Engineer: Our target is the molybdopterin synthase sulfur carrier subunit from Euwallacea, possibly just one domain of it, and the binder is a 93-residue minibinder.
Target sequence: MVVKVKLLLFARARELAGKSVDTLILPDALSCHNLLEIIVKQYSLQQIKSNILISVNQDLCHIEDHLSLSEGDEVAIIPPLSGG
Starting binder sequence: SEREYLRAFVRNVLRMLRHNPDFFTDEDIRQILELLVAQARGKAELRLALRFMIEIAREEFGIDFGDIDVDELDEDEMIRSMERALRRAVRSQ

A model of the two together, with the target as the first chain:
């Protein structure tokens, strides 16, 4: 099953993707690792992939976490902190 | 809108710090402050970001900064207030 989520791209992620907000169709159950891979590929974020922080409904997503997403959930991409 | 985008940015930052107090170093907090200041493209947006920080910290975390009149603060005072808010978010579990 898939759900539609709101995606927010902050700072460098906004610059690389060329947009600040989007709607993304995702599986309703996936790992944080898989979520990262999908977003990096779709928004061409390979340059910052290793240092991206992801939040789901404003909670930090740790790489081992398994997510249960609902329609309208918010995913935020927070780029690397040091020096841009 | 840009207002809504800024609010979302501030909320995400505060909640990440609040819910993950041991994940972020002092250097990380300083870098977050610099990112927030850079995202605010002027005094008016900086003031709006601080207003959102105070509002969110109060409503979601119960953190009270007293009676701060954001409109009366200069830029340096606003940045110091923002830093104080970030550090209280990470320290008050």
């Amino acid at each position: 099953m898939v759900v539609k989520v709101k995606l927010l791209l902050f700072a460098r992620a906004r610059e690389l993707a060329g947009k600040s907000v989007d709607t993304l169709i995702l599986p309703d159950a996936l790992s944080c690792h898989n979520l990262l891979e999908i977003i990096v590929k779709q928004y061409s974020l390979q340059q910052i992939k290793s240092n991206i922080l992801i939040s789901v409904n404003q909670d930090l997503c740790h790489i081992e976490d398994h997510l249960s997403l609902s329609e309208g959930d918010e995913v935020a991409i927070i780029p690397p902190l040091s020096g841009g | 809108s840009e207002r809504e985008y800024l609010r979302a940015f501030v909320r995400n930052v505060l909640r990440m710090l609040r819910h993950n107090p041991d994940f972020f170093t002092d250097e990380d907090i300083r870098q977050i402050l610099e990112l927030l200041v850079a995202q605010a493209r002027g005094k008016a947006e900086l003031r709006l970001a601080l207003r959102f920080m105070i509002e969110i910290a109060r409503e979601e975390f119960g953190i009270d900064f007293g009676d701060i009149d954001v409109d009366e603060l200069d830029e340096d005072e606003m940045i110091r207030s923002m830093e104080r808010a970030l550090r209280r978010a990470v320290r008050s579990q």
Every structure and ranking we discuss is the output of a structure prediction model, and no assay has tested any of it. The starting binder is the first baseline. The first design is R15E/N20Y, with one swap in helix 1 and one in the loop after it. How does it rank?

Analyst: It ranks far worse than the baseline, which stays as it is. In the baseline, the binder's Arg15 packs against the target's Gln58, while Asn20 packs on Leu60 and hydrogen-bonds to His62. The model can't place either new side chain reliably. Glu15 would bring negative charge close to the target's Asp59, which may be unfavorable, but the two swaps can't be judged separately.

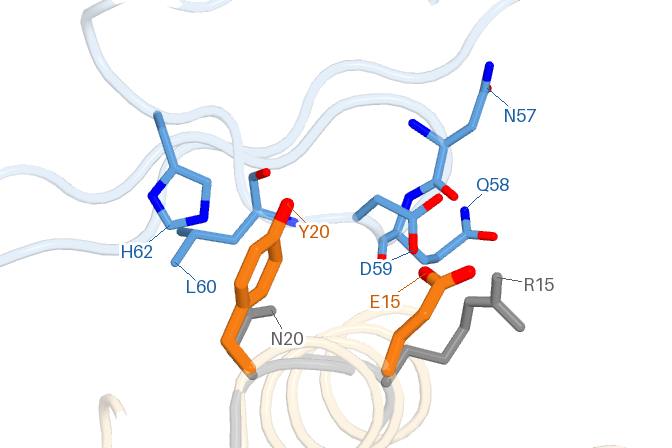
Close-up of R15E/N20Y laid onto the earlier design's pose, with old side chains in gray, new ones in orange, and target residues including Gln58, Leu60 and His62 in blue. In every panel, a dashed line is a polar contact in that particular model; a bond that most other predictions lack is treated as absent in the text.

Engineer: Next is F9L, a single swap in helix 1.

Analyst: This one ranks worse, so Phe9 stays. Phe9 packs on the target's Phe10. Leucine is also nonpolar, but smaller and without the aromatic ring, and its position in this design isn't predicted with confidence. The contacts therefore don't explain the drop.

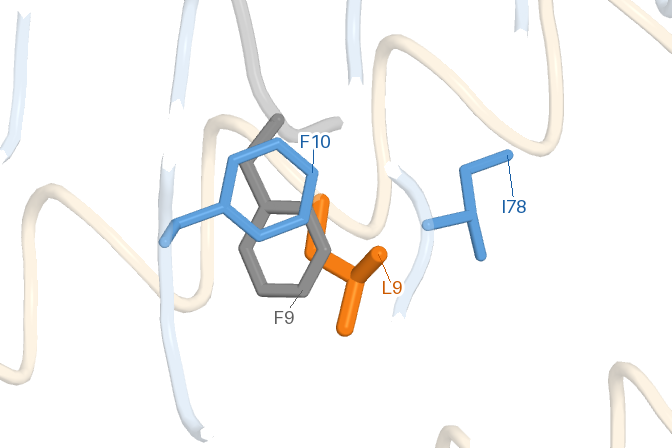
Close-up of F9L, with the target's Phe10 and Ile78.

Engineer: What about F9Y/D28E, which pairs that same helix 1 position with one in helix 2?

Analyst: Far worse, and neither swap is kept. Phe9 packs on the target's Phe10, and Asp28 packs on Leu81. Neither replacement has a dependable predicted position. Tyrosine adds a polar hydroxyl to a side chain that had been in nonpolar contact, which might be a cost. Asp to Glu keeps the charge but lengthens the side chain, and its share of the result is unknown.

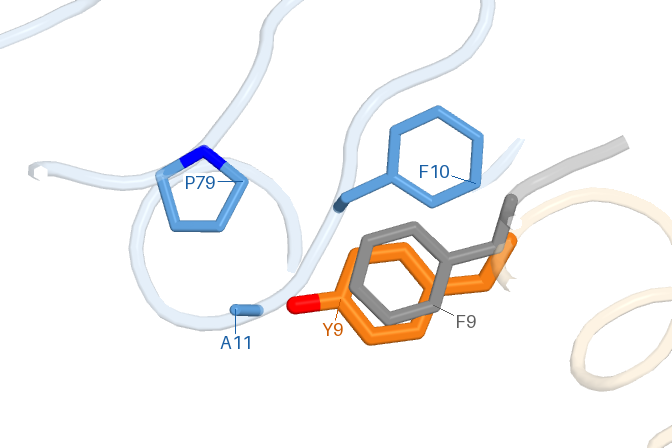
Close-up of F9Y, with the target's Phe10, Ala11 and Pro79.

Engineer: Now Y5W/R15Y, both in helix 1.

Analyst: The design ranks worse, and the baseline holds. Yet the predicted contacts look almost unchanged. Trp5 keeps Tyr5's hydrogen bond to the backbone of the target's Leu9 and its packing on Phe10, Arg14 and Ser20. Tyr15 still packs on Gln58, as Arg15 did, and the binder's Gln39 even gains contact with Ala11. Nothing in these contacts accounts for the lower rank.

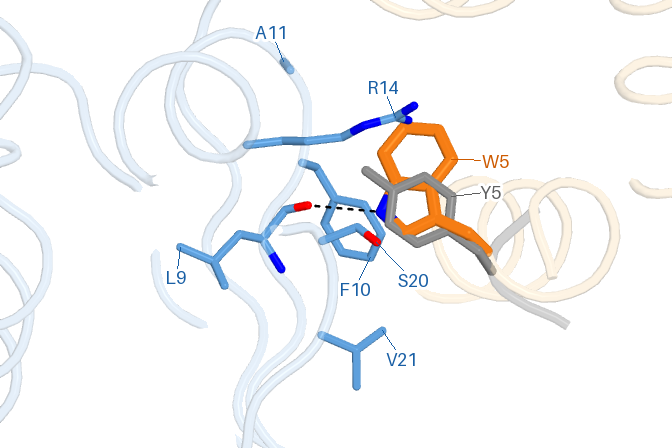
Close-up of Y5W, with the target's Leu9, Phe10, Arg14 and Ser20 among the residues drawn.

Engineer: Then Q31G, a single swap in helix 2.

Analyst: It ranks better and becomes the new baseline, even though contacts disappear. Gln31 packs on the target's Leu81 and Ser82 and hydrogen-bonds to the backbone of Gly83; Gly31 makes only slight contact with Leu81. Elsewhere, the binder's Asn12 gains packing on Gln58. Perhaps removing the side chain relieves crowding, but the contacts don't show that directly.

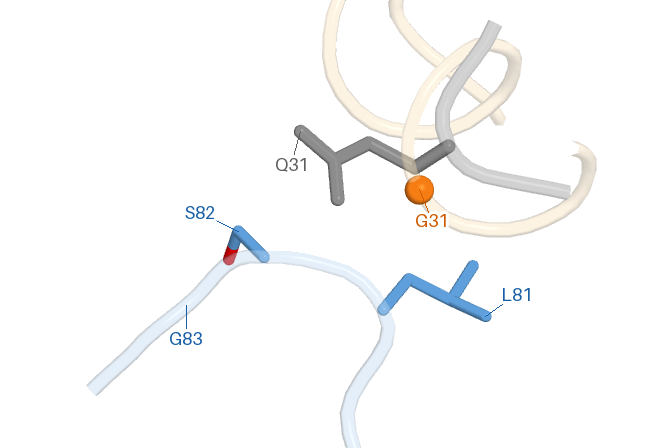
Close-up of Q31G, with the target's Leu81, Ser82 and Gly83.

Engineer: With Gly31 in place, consider E2K/F9V, both in helix 1.

Analyst: Far worse; Glu2 and Phe9 remain. Glu2 forms a salt bridge with the target's Arg14, and Phe9 packs on Phe10. The model gives no trustworthy position for Lys2 or Val9. Lysine would set positive charge against Arg14's positive charge, a likely penalty. Valine is also much smaller than phenylalanine, so the loss can't be pinned on one swap.

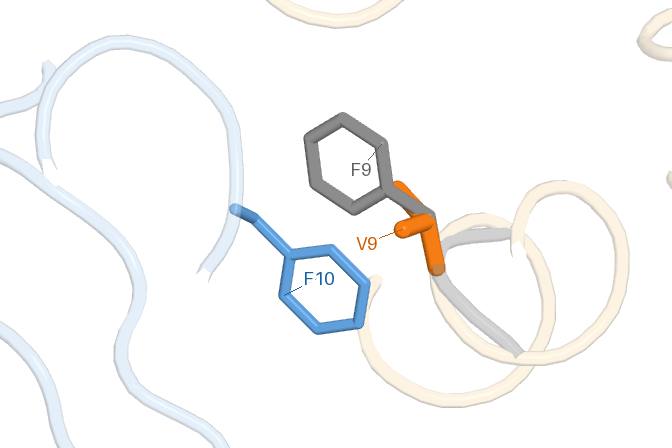
Close-up of F9V laid onto the earlier design's pose, with the target's Phe10.

Engineer: Y5H/N20H puts a histidine in helix 1 and another in the following loop.

Analyst: That ranks better, and both histidines go into the baseline. His5 retains everything Tyr5 had: the hydrogen bond to the backbone of Leu9 and the packing on Phe10, Arg14 and Ser20. His20 still packs on the target's Leu60, but its hydrogen bond is now to Asp59 instead of His62. The binder's Phe9 also picks up Ile78. Histidine's ability to pair polar contact with ring packing may suit both places, though the gain belongs to the pair.

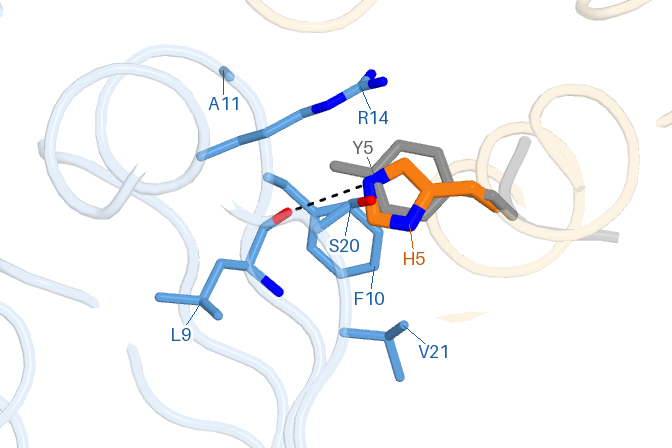
Close-up of Y5H, with the target's Leu9, Phe10, Arg14 and Ser20 among the residues drawn.

Engineer: From that baseline, how does H5R/F9L do?

Analyst: It ranks far worse, so His5 and Phe9 stay. His5 had its hydrogen bond to Leu9's backbone and packing that included Arg14, while Phe9 touched Phe10 and Ile78. Both new side chains lack a firm predicted placement. Arg5 would add positive charge near the target's Arg14, a plausible source of repulsion, but F9L is present too.

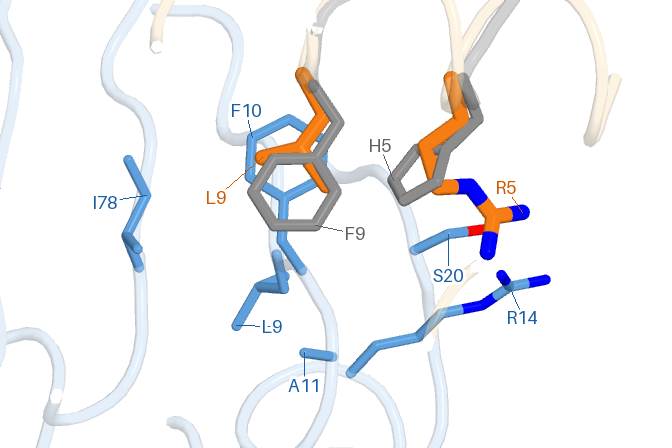
Close-up of H5R/F9L laid onto the earlier design's pose, with the target's Phe10, Arg14 and Ile78 among the residues drawn.

Engineer: A38Q is a lone swap in helix 2.

Analyst: The rank is about the same, and the baseline keeps Ala38. Neither alanine nor glutamine makes a lasting contact with the target, which fits the flat result.

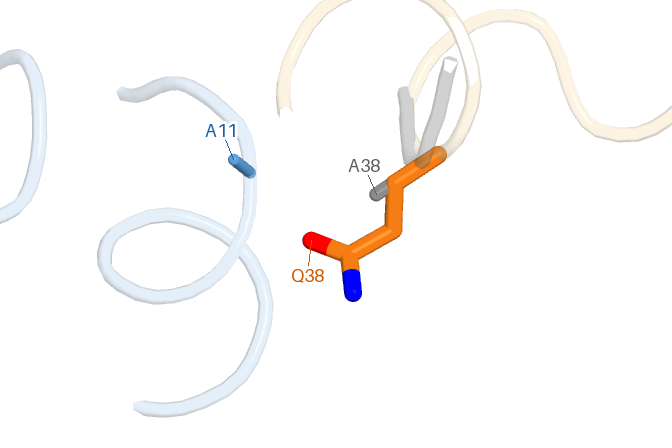
Close-up of A38Q, with the target's Ala11.

Engineer: H5L/I32W changes one residue in each helix.

Analyst: Far worse, and neither swap carries over. Leu5 gives up the hydrogen bond to Leu9's backbone and only grazes Leu8, Phe10, Ser20 and Val21. Leucine's side chain can't form hydrogen bonds, so that loss may matter. Trp32 keeps Ile32's packing on the target's Leu81 and adds Leu53, yet Phe9 loses Ile78 and Asn12 loses a hydrogen bond to Glu74. The separate effects remain unknown.

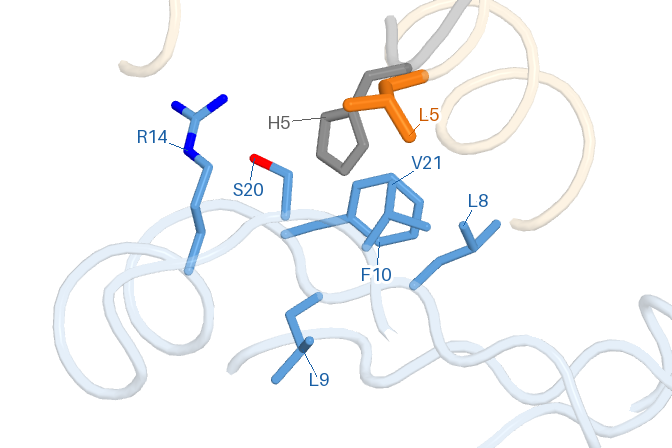
Close-up of H5L, with the target's Leu9, Phe10 and Ser20 among the residues drawn.

Engineer: F9L returns, this time with I32L in helix 2.

Analyst: The pair ranks better and is the new baseline. Leu9 packs on the target's Phe10 and Ile78, just as Phe9 did. Leu32 packs on Pro80, where Ile32 packed on Leu81. Asn12 gains Ile78 but loses its hydrogen bond to Glu74; Met16 gains Ser55; Phe24 moves from Leu81 to Leu60; Asp28 loses Leu81. F9L ranked worse by itself in an earlier background, so its value appears to depend on its surroundings.

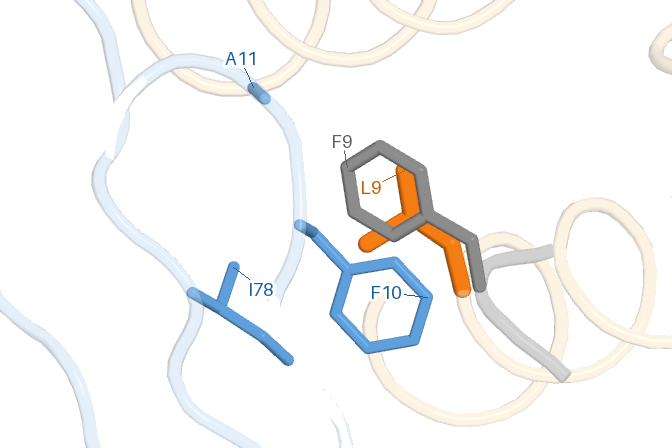
Close-up of F9L, with the target's Phe10, Ala11 and Ile78.

Engineer: Next, R11N/L35I, again spanning both helices.

Analyst: This ranks far worse; Arg11 and Leu35 are retained. Asn11 keeps the hydrogen bond to the target's Gln58 but loses the packing, consistent with its shorter side chain. Ile35 holds on to Pro79 and Pro80 but loses Ala11. Other contacts vanish as well: Arg15's hydrogen bond to Gln58's backbone, Met16's packing on Leu53, and a backbone-to-backbone hydrogen bond between Gly31 and Leu81. Which swap costs more isn't clear.

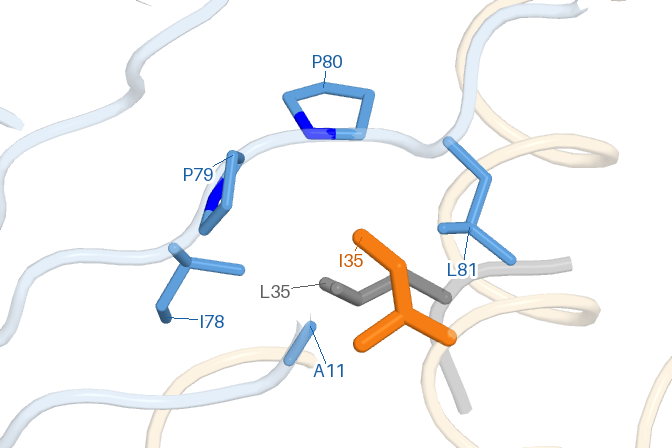
Close-up of L35I, with the target's Ala11, Pro79 and Pro80 among the residues drawn.

Engineer: And E2G/L9R, back in helix 1?

Analyst: Far worse, with no change to the baseline. Glycine can't replace Glu2's salt bridge to Arg14, and Arg9 would put a charge where Leu9 packs on the target's Phe10 and Ile78. Either could hurt, but the model is unsure where both residues go.

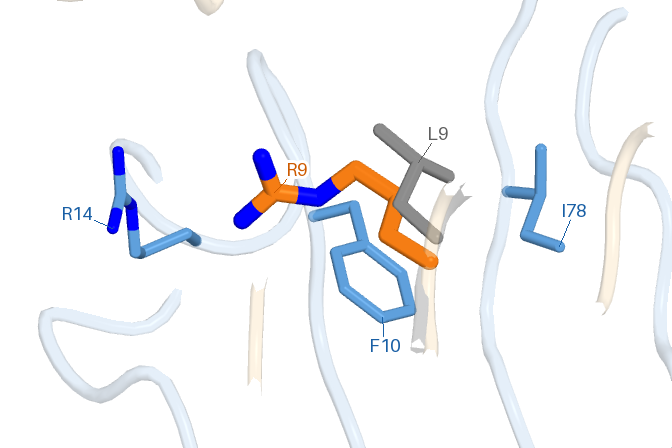
Close-up of L9R laid onto the earlier design's pose, with the target's Phe10, Arg14 and Ile78.

Engineer: E2A tests position 2 alone.

Analyst: By itself, it ranks far worse, so Glu2 stays. Ala2 has no stable contact with the target, and the salt bridge to Arg14 is gone. Phe24 also loses Leu60, Leu35 loses Pro80, and Gly31 loses its backbone hydrogen bond with Leu81. Losing the negative charge opposite Arg14 is the simplest likely reason.

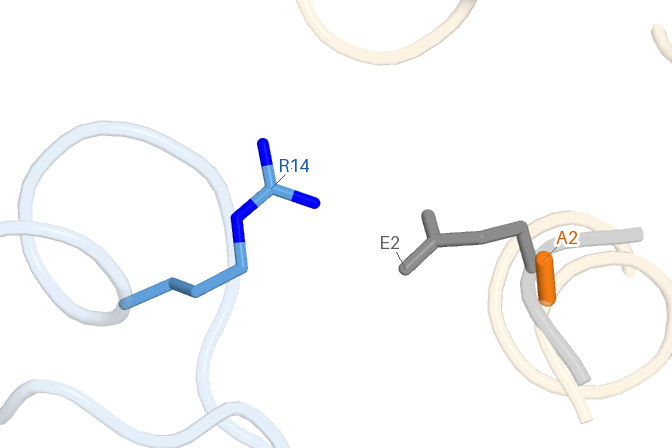
Close-up of E2A, with the target's Arg14.

Engineer: F24I is another single swap, in the loop before helix 2.

Analyst: Again far worse, and Phe24 remains. It packs on the target's Leu60, whereas Ile24 has no lasting contact. Arg11 also loses packing on Gln58, and Met16 loses Ser55 and Ile78. Isoleucine is nonpolar too, so the smaller, ringless side chain may simply fill this spot less well.

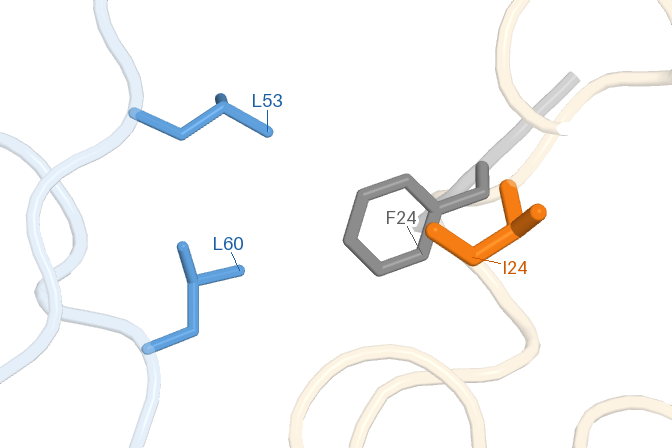
Close-up of F24I, with the target's Leu53 and Leu60.

Engineer: H20F/E27D pairs that first loop with helix 2.

Analyst: It ranks far worse, leaving His20 and Glu27 in place. His20 hydrogen-bonds to the target's Asp59 and packs on Leu60 and His62; Glu27 has only a faint touch on Ser82 and Gly84. Neither replacement is placed with confidence. Phenylalanine's side chain can't hydrogen-bond to Asp59, a probable handicap, although E27D may contribute.

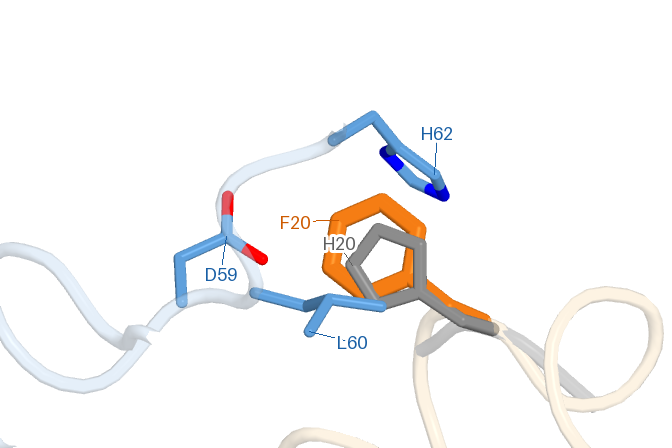
Close-up of H20F laid onto the earlier design's pose, with the target's Asp59, Leu60 and His62.

Engineer: L32F/R41F introduces two aromatics, one in helix 2 and one in a loop.

Analyst: Far worse, so both swaps are dropped. Phe32 leaves Pro80 for Leu53 and Leu81. Phe41 packs on the target's Arg14, where Arg41 had been an unhelpful like charge. Phe24 and Asp28 gain Leu81, but Leu9 and Asn12 lose Ile78, and Gly31 loses its backbone hydrogen bond with Leu81. The bulkier Phe32 may disturb the fit, though the pairing leaves that uncertain.

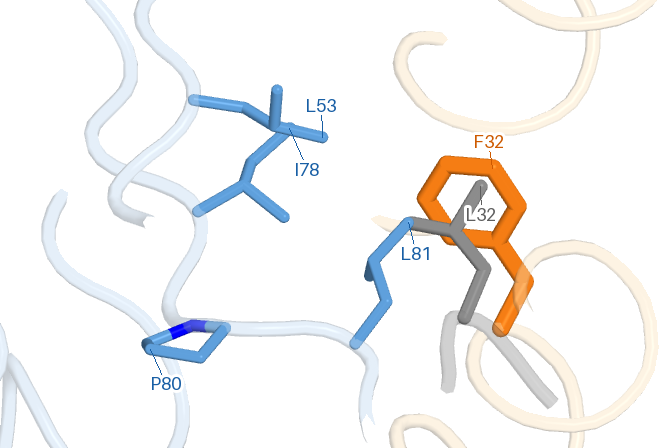
Close-up of L32F, with the target's Leu53, Pro80 and Leu81 among the residues drawn.

Engineer: R11Y/R15E changes two arginines in helix 1.

Analyst: That ranks far worse, and both arginines stay. Tyr11 and Glu15 still pack on the target's Gln58, but each position loses a hydrogen bond: Arg11's to Gln58 itself, Arg15's to its backbone. Replacing positive charge with negative near Asp59 may add to the cost. The swaps aren't separated here.

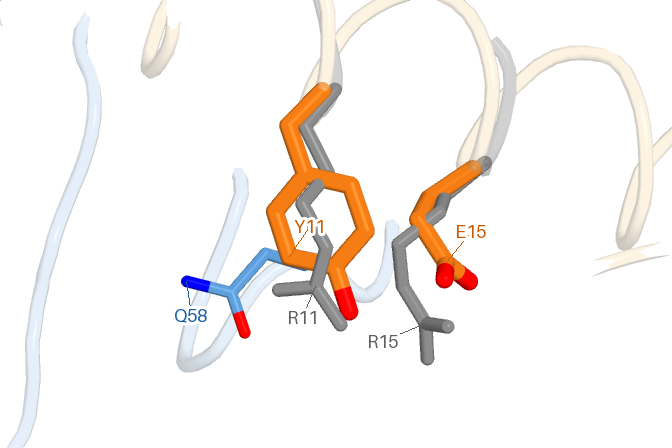
Close-up of R11Y/R15E, with the target's Gln58.

Engineer: Finally for helix 1 and helix 2 together, R15H/D28L.

Analyst: The design ranks better and becomes the baseline. His15 keeps its packing on Gln58 but not the hydrogen bond to its backbone. Leu28 packs on the target's Pro80, where Asp28 had no steady contact. Asn12 regains its hydrogen bond to Glu74, and Phe23 and Phe24 gain Leu53, while Met16 loses it. Arg41 no longer sits near Arg14. A nonpolar residue beside Pro80 makes sense, but R15H shares the credit.

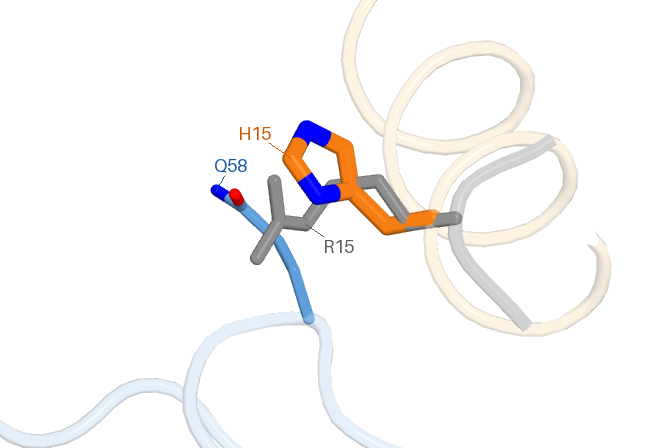
Close-up of R15H, with the target's Gln58.

Engineer: Which design is the overall best, and what does it carry?

Analyst: It is this last one, with Y5H, F9L, R15H, N20H, D28L, Q31G and I32L. It ranks far better than the starting binder, and its interface is predicted with confidence.
Final binder sequence: SEREHLRALVRNVLHMLRHHPDFFTDELIRGLLELLVAQARGKAELRLALRFMIEIAREEFGIDFGDIDVDELDEDEMIRSMERALRRAVRSQ

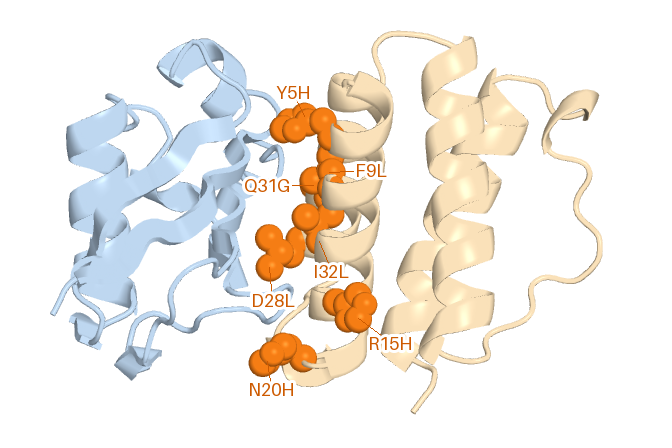
The whole final complex, with the target in pale blue, the binder in pale orange, and side chains that differ from the start as orange spheres.

Engineer: So what does this target want from a binder?

Analyst: The predictions favor an acid at position 2 to meet the target's Arg14; E2A alone ranks far worse, and designs with lysine or glycine there do too. Position 5 favors histidine, which bonds to Leu9's backbone and packs on Phe10; arginine and leucine appear only in losing pairs.

Position 9 favors a nonpolar side chain against Phe10 and Ile78, with leucine suiting the later background but not the first. Near Gln58, the predictions support keeping Arg11 and using histidine at 15, while avoiding glutamate there. His20 suits the polar and nonpolar mix of Asp59, Leu60 and His62. Phe24 is worth keeping, since F24I alone ranks far worse.

In helix 2, glycine at 31 is favored on its own evidence. Leucines at 28, 32 and 35 suit the stretch around Pro79 and Pro80, though those swaps were all tested in pairs. More contact isn't automatically better: Q31G loses contacts and ranks better, while I32W and L32F gain some in designs that rank far worse.